Biochemist: The target is ribosomal RNA small subunit methyltransferase E from Devosia.

Target sequence: MPRSHASLPRLYVDFDLGEAMTATLSREHVVYLVTVLRRKEGDGVILFNGRDGAWACRLTDVSRKAVTVEAEARVADQTPPSYLWFGFAPLKVGRLDYLVQKATEMGAGIIQPVMTRFVQGGPPKPDKLFANIVEAAEQCEVLSVPRLESHVSLVDLVRDWTGFHGDRCLLFCDESALSGSPVGALQGLDPDRRVGVLIGPEGGFSDEERALLLAQPFVLPISLGPRILRADTAGVAALAVVQATIGDWR

Starting minibinder: MDEREARRLLLRAVRLFFRFIKENEDKEQFKDPDFLDDLTLDFLEGLLDVLDQFSEEEIREILRDTVGSRGFDEDDAEEVFDLYMEARRAR

Structure prediction before any mutation:
Amino acid sequence: MPRSHASLPRLYVDFDLGEAMTATLSREHVVYLVTVLRRKEGDGVILFNGRDGAWACRLTDVSRKAVTVEAEARVADQTPPSYLWFGFAPLKVGRLDYLVQKATEMGAGIIQPVMTRFVQGGPPKPDKLFANIVEAAEQCEVLSVPRLESHVSLVDLVRDWTGFHGDRCLLFCDESALSGSPVGALQGLDPDRRVGVLIGPEGGFSDEERALLLAQPFVLPISLGPRILRADTAGVAALAVVQATIGDWR
Amino acid sequence: MDEREARRLLLRAVRLFFRFIKENEDKEQFKDPDFLDDLTLDFLEGLLDVLDQFSEEEIREILRDTVGSRGFDEDDAEEVFDLYMEARRAR
Repeated sequence: MPRSHASLPRLYVDFDLGEAMTATLSREHVVYLVTVLRRKEGDGVILFNGRDGAWACRLTDVSRKAVTVEAEARVADQTPPSYLWFGFAPLKVGRLDYLVQKATEMGAGIIQPVMTRFVQGGPPKPDKLFANIVEAAEQCEVLSVPRLESHVSLVDLVRDWTGFHGDRCLLFCDESALSGSPVGALQGLDPDRRVGVLIGPEGGFSDEERALLLAQPFVLPISLGPRILRADTAGVAALAVVQATIGDWR
Repeated sequence: MDEREARRLLLRAVRLFFRFIKENEDKEQFKDPDFLDDLTLDFLEGLLDVLDQFSEEEIREILRDTVGSRGFDEDDAEEVFDLYMEARRAR
């Protein structure tokens, strides 16, 4: 019997997936599928883990306490890893969640909090960031699930950039940049050069932080137009320009 | 289950639950408050042993954080918390 895979729940799992694989689902997935969605033996679910593609699986041995799944077919091949680095200064709670989910949807491969002077509050909790990444990946069919890096100070990020990032170009979204079109700046890069995007907090970067970044040979300042963009808008816009110009939208 | 794993599990479960409610909020069944209460109680009962590992304040915090990004408000989070307390006392 034909069944649309588009209507199946899509869930991120941490176990290996492959032909004829069976596994026991985690508690949160059991409660979701059985209690909330009222699914039964023989019902389908799409599972992915960021490395084995997406698999159509069948629920077996279904109860309120335990569910086993059996993998039936790979329905999407694993996509290549994304090397797009997305660094962001933590935003206030609602905007933080939005930005992390949108970075995942937009194809960031690495997501890292960057602590800057005007950030309000402490470093965001990794479990919350990971939950946002997974939620976006489930809802938007992202198979190359971003890797979450530990937070870092801007000073340490800049000091250690070449050691960790090699020749990656860091796109710095600077409201005072005079580069003209960001498309032109990006088209001037070597086509194979990896890039990263850095977005500041609601209050922006301090003069000292801006000077630190602009002094670096790996930093490319860009301007996102003549209006001030709020940080979460700027993040999405910068990622869109990167993907459209040198990324996977081409 | 250690505390970090239990917190990750609970955070994921609550996010999945509110996502489902939001996706179905326009359906007639989901406009019936008795249906929503029953569904919410079933969800919470499936997690009581996990929820019992956290203080009442921690559970409130998780619920408030989850609703803030999904178009629910703090009253919705408090309603779910009240149902948790009812489910807990009934055990």

Structural biologist: All structures and changes in binding here are computed, not measured.

Biochemist: What does E56D do, in the binder's third helix?

Structural biologist: E56 has no lasting contact with the target. The substitution is predicted to impair binding. D56 makes none either, so the contacts offer no explanation.

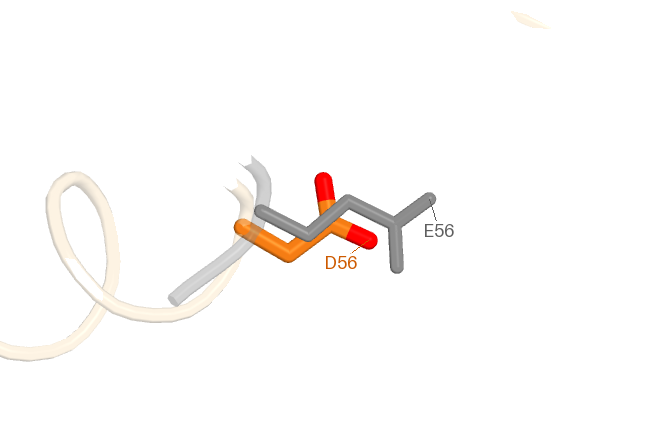
E56D, with no target residue near enough to draw; close-ups show old side chains in gray, new ones in orange and target residues in blue. Each close-up shows one of several predicted models, with close polar atoms joined by dashes; the discussion ignores those that don't recur across predictions.

Biochemist: And L11K/L47A?

Structural biologist: Binder L11, in helix 1, rests against target D127 and A131; L47, in helix 2, meets target V31. The modelled interface deteriorates sharply, with no reliable pose left. Losing hydrophobic packing may be responsible, but I cannot separate the substitutions.

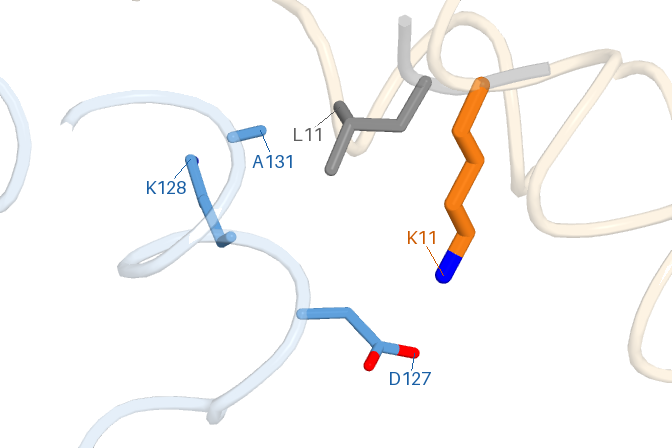
L11K beside target D127, K128 and A131.

Biochemist: What about L11I/F20H?

Structural biologist: Alongside that same leucine, this changes F20, which lies against target V36 and L37 from helix 1. Predicted affinity is higher, and this variant becomes the parent. I11 keeps only the D127 contact, while H20 retains both partners. Binder R12 and R19 gain packing against target V134 and E138, respectively, though R15 loses its salt bridge to target D97. Helix 1 may settle differently, but neither substitution can be credited alone.

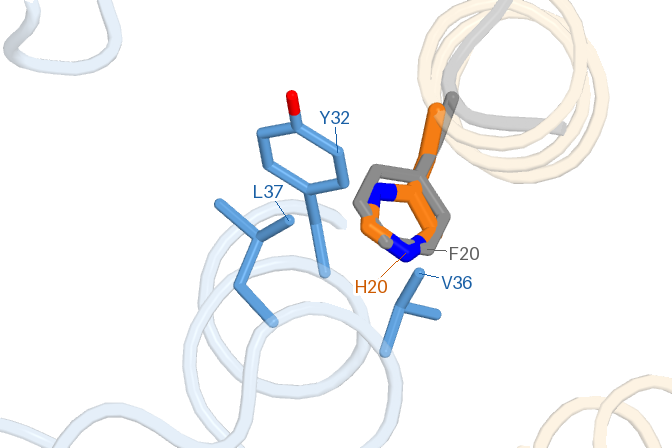
F20H with target Y32, V36 and L37.

Biochemist: How does L9R fare?

Structural biologist: L9, in helix 1, leans on target R27 and E28. The change is predicted to be neutral, so the parent stays. R9 contacts only E28, and binder R12 and R19 lose some packing. This partly charged patch seems to accept either side chain.

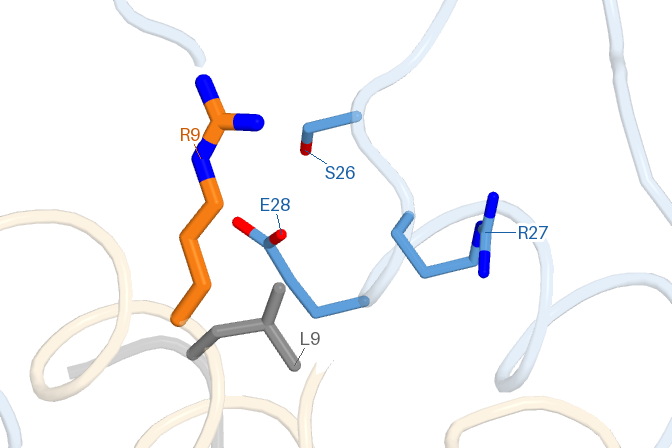
L9R near target S26, R27 and E28.

Biochemist: And D42E/V67E?

Structural biologist: D42, in helix 2, forms a salt bridge with target R38; V67, in a loop, grazes target V93, D97 and K128. Predicted affinity is essentially unchanged. The longer E42 keeps that bridge, adds one to target R64 and packs against target T35, while E67 makes no persistent contact. The added contacts may be worth little, or be offset by V67E.

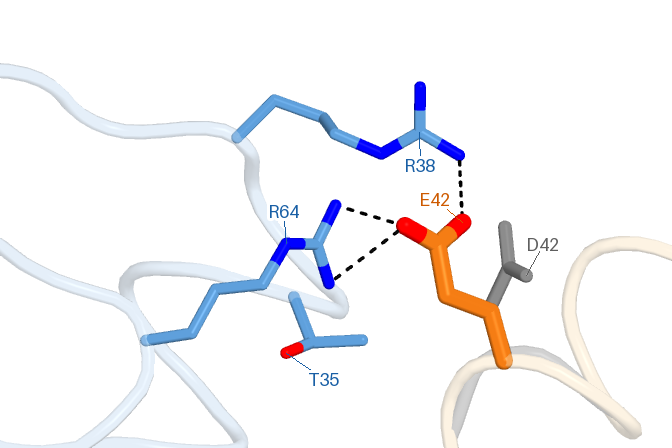
D42E among target T35, R38 and R64.

Biochemist: What happens with F43E/D49L?

Structural biologist: Both are in helix 2, where F43 covers target V31 and V36, and D49 pairs with target R27. The variant is predicted to be strongly deleterious, and its placement becomes uncertain. Putting a charge against valines and removing a salt bridge could each be costly.

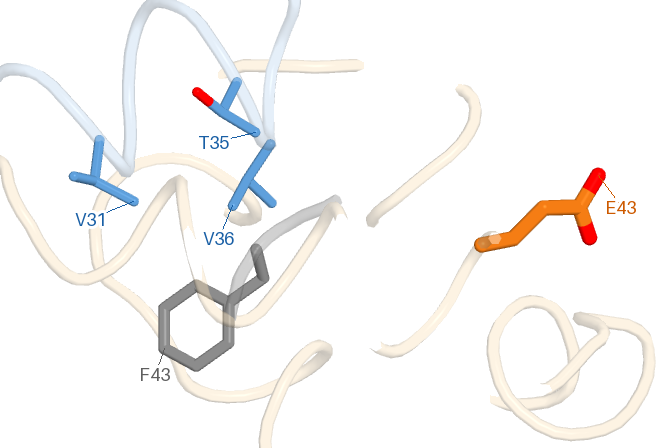
F43E overlaid on the parent's pose, with target V31, T35 and V36.

Biochemist: And L16S/R70Y?

Structural biologist: L16, in helix 1, nestles against target L11 and Y32. The loop residue R70 pairs with target E105, close to the like-charged K102. Predicted affinity is much lower. S16 keeps only Y32, and Y70 hydrogen-bonds to target E135 instead. Binder R12 gains polar contacts, but R19 loses its bridge to target E138. Reduced hydrophobic contact and lost charge pairs are both plausible causes.

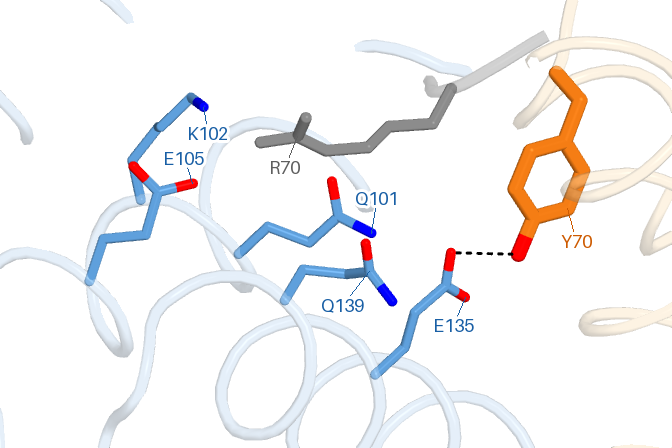
R70Y with target Q101, K102, E105, E135 and Q139.

Biochemist: What does L16I/D42R give?

Structural biologist: It replaces the leucine against target L11 and Y32, and the aspartate paired with target R38. The modelled interface deteriorates greatly. Like serine, I16 misses target L11, so leucine's shape may matter. R42 hydrogen-bonds to the backbone of target T35 but brings positive charge near R38. Either could account for the decline.

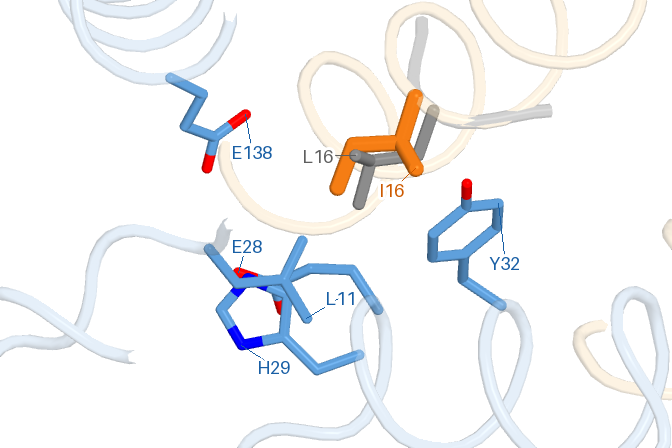
L16I with target L11, E28, H29, Y32 and E138.

Biochemist: And D42A by itself?

Structural biologist: That removes the carboxylate facing target R38. It is predicted to impair binding severely. A42 only brushes target T35; farther away, binder D65 loses its bridge to target K125, and R19 its packing against target E138. Alanine may suit this polar spot poorly, though the contacts don't establish which loss matters.

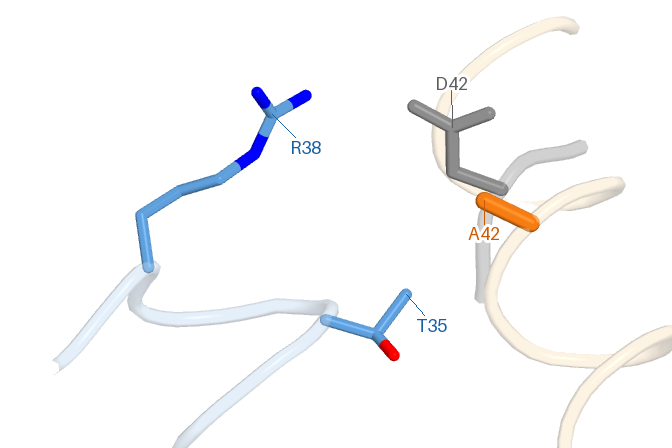
D42A beside target T35 and R38.

Biochemist: How about D42S/G68A?

Structural biologist: The aspartate paired with target R38 changes along with G68, a loop residue skimming target D97. This pair is predicted to be neutral. S42 lightly touches target T35 and R38, and A68 grazes target V93 and G94. The bridges to target R38 and K125 vanish here too, so their loss alone cannot explain the alanine result. Serine's hydroxyl may suffice, or G68A may compensate.

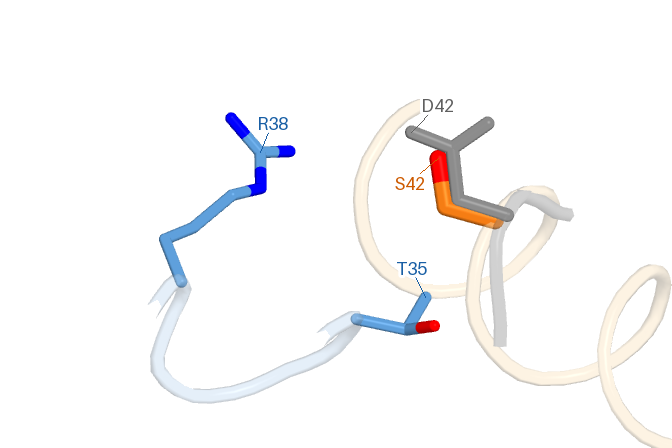
D42S next to target T35 and R38.

Biochemist: What comes of A13L/D65A?

Structural biologist: A13, in helix 1, sits against target E28, and D65, in helix 3, bridges to target K125. Predicted affinity is far lower. L13 additionally reaches target V31, while A65 just brushes target K128. Since the K125 bridge also disappeared in a neutral variant, I suspect crowding by leucine, but that isn't isolated.

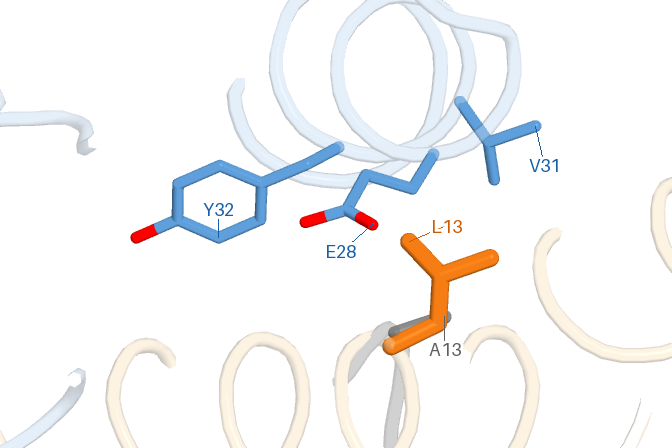
A13L with target E28, V31 and Y32.

Biochemist: And G46E?

Structural biologist: G46, in helix 2, offers just a backbone hydrogen bond to target R27. The modelled interface improves, making this the new parent. E46 preserves that bond, lies across target V31 and T35, and forms salt bridges with target R64 and K65, although binder L47 loses contact with V31. Glutamate probably fits because its methylenes provide packing while its carboxylate reaches a basic loop. It also favors a helix more than glycine does.

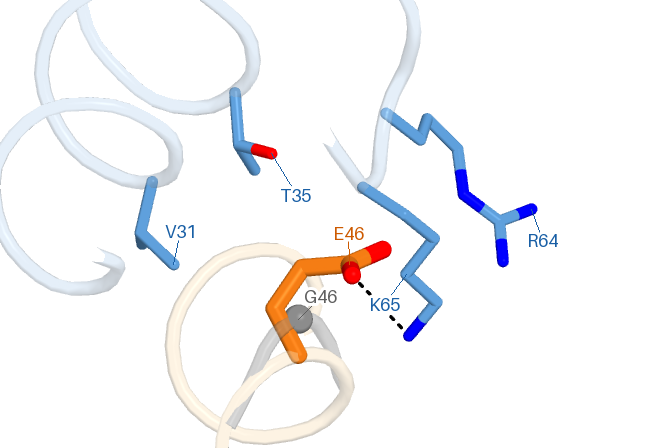
G46E among target V31, T35, R64 and K65.

Biochemist: What if H20F restores the phenylalanine?

Structural biologist: H20 rests on target V36 and L37. Predicted affinity hardly moves, and histidine stays. F20 has the same partners; binder S69 gains a hydrogen bond to target Q101, while F43 loses target V36. Either ring seems adequate, hinting that L11I mattered more in the earlier pair, though the background now differs.

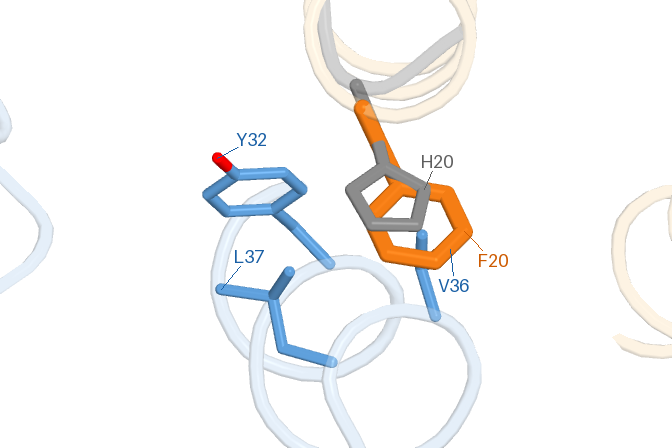
H20F against target Y32, V36 and L37.

Biochemist: And R4S?

Structural biologist: R4, early in helix 1, forms a salt bridge with target D127. The substitution is predicted to be neutral. S4 scarcely reaches D127, so this bridge appears dispensable, perhaps because it is peripheral.

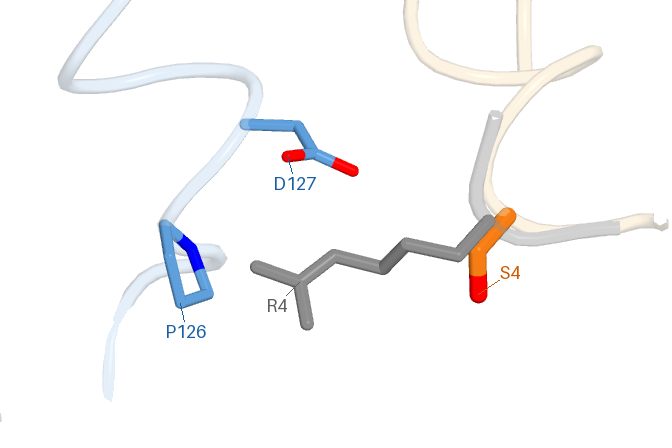
R4S near target P126 and D127.

Biochemist: What about R12L/R19E?

Structural biologist: In helix 1, R12 lies against target E28, while R19 contacts target Q139 and pairs with E138. The variant is predicted to impair binding substantially. L12 adds packing against target F130 and A131, and E19 hydrogen-bonds to Q139 but sits near the acidic E135 and E138. Repulsion is a likely cause, though losing R12 may contribute.

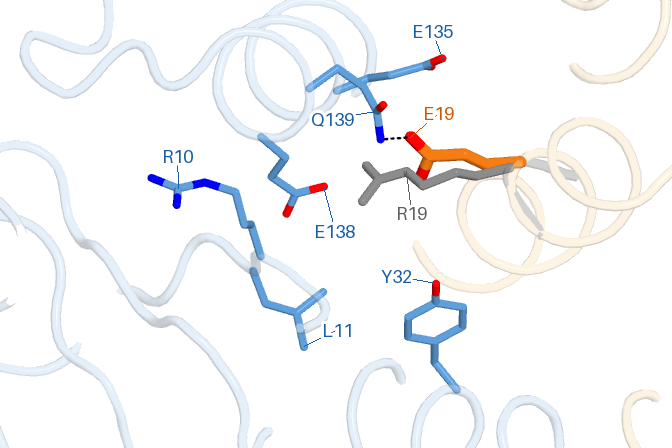
R19E with target R10, L11, Y32, E135, E138 and Q139.

Biochemist: Which design comes out best overall?

Structural biologist: The one carrying L11I/F20H/G46E. Its predicted affinity is much higher than the starting design's, and its interface is modelled with confidence.

Final sequence: MDEREARRLLIRAVRLFFRHIKENEDKEQFKDPDFLDDLTLDFLEELLDVLDQFSEEEIREILRDTVGSRGFDEDDAEEVFDLYMEARRAR

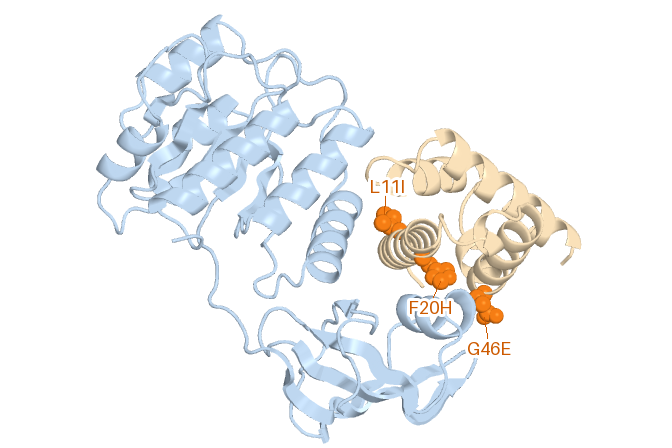
The final complex, with the target pale blue, the binder pale orange and side chains that differ from the start as orange spheres.

Biochemist: So what does this target want from a binder?

Structural biologist: The predictions favor hydrophobic packing flanked by complementary charges. Binder L16, F17, F43 and a ring at position 20 cover the target patch of V31, Y32, V36 and L37. Binder R15 and R19 face the acidic target E135 and E138, while D42, E46 and D49 meet the basic target R38, R64, K65 and R27. Glutamate at 46 is the clearest individual gain, and isoleucine at 11 accompanies the other improvement. Positions 4 and 9 appear tolerant.

The predictions disfavor alanine at 42 and aspartate at 56. With less certainty, since these substitutions came in pairs, they argue against charge at 11 or 43, bulk at 13, replacing L16, and reversing the charge at 19 or 42.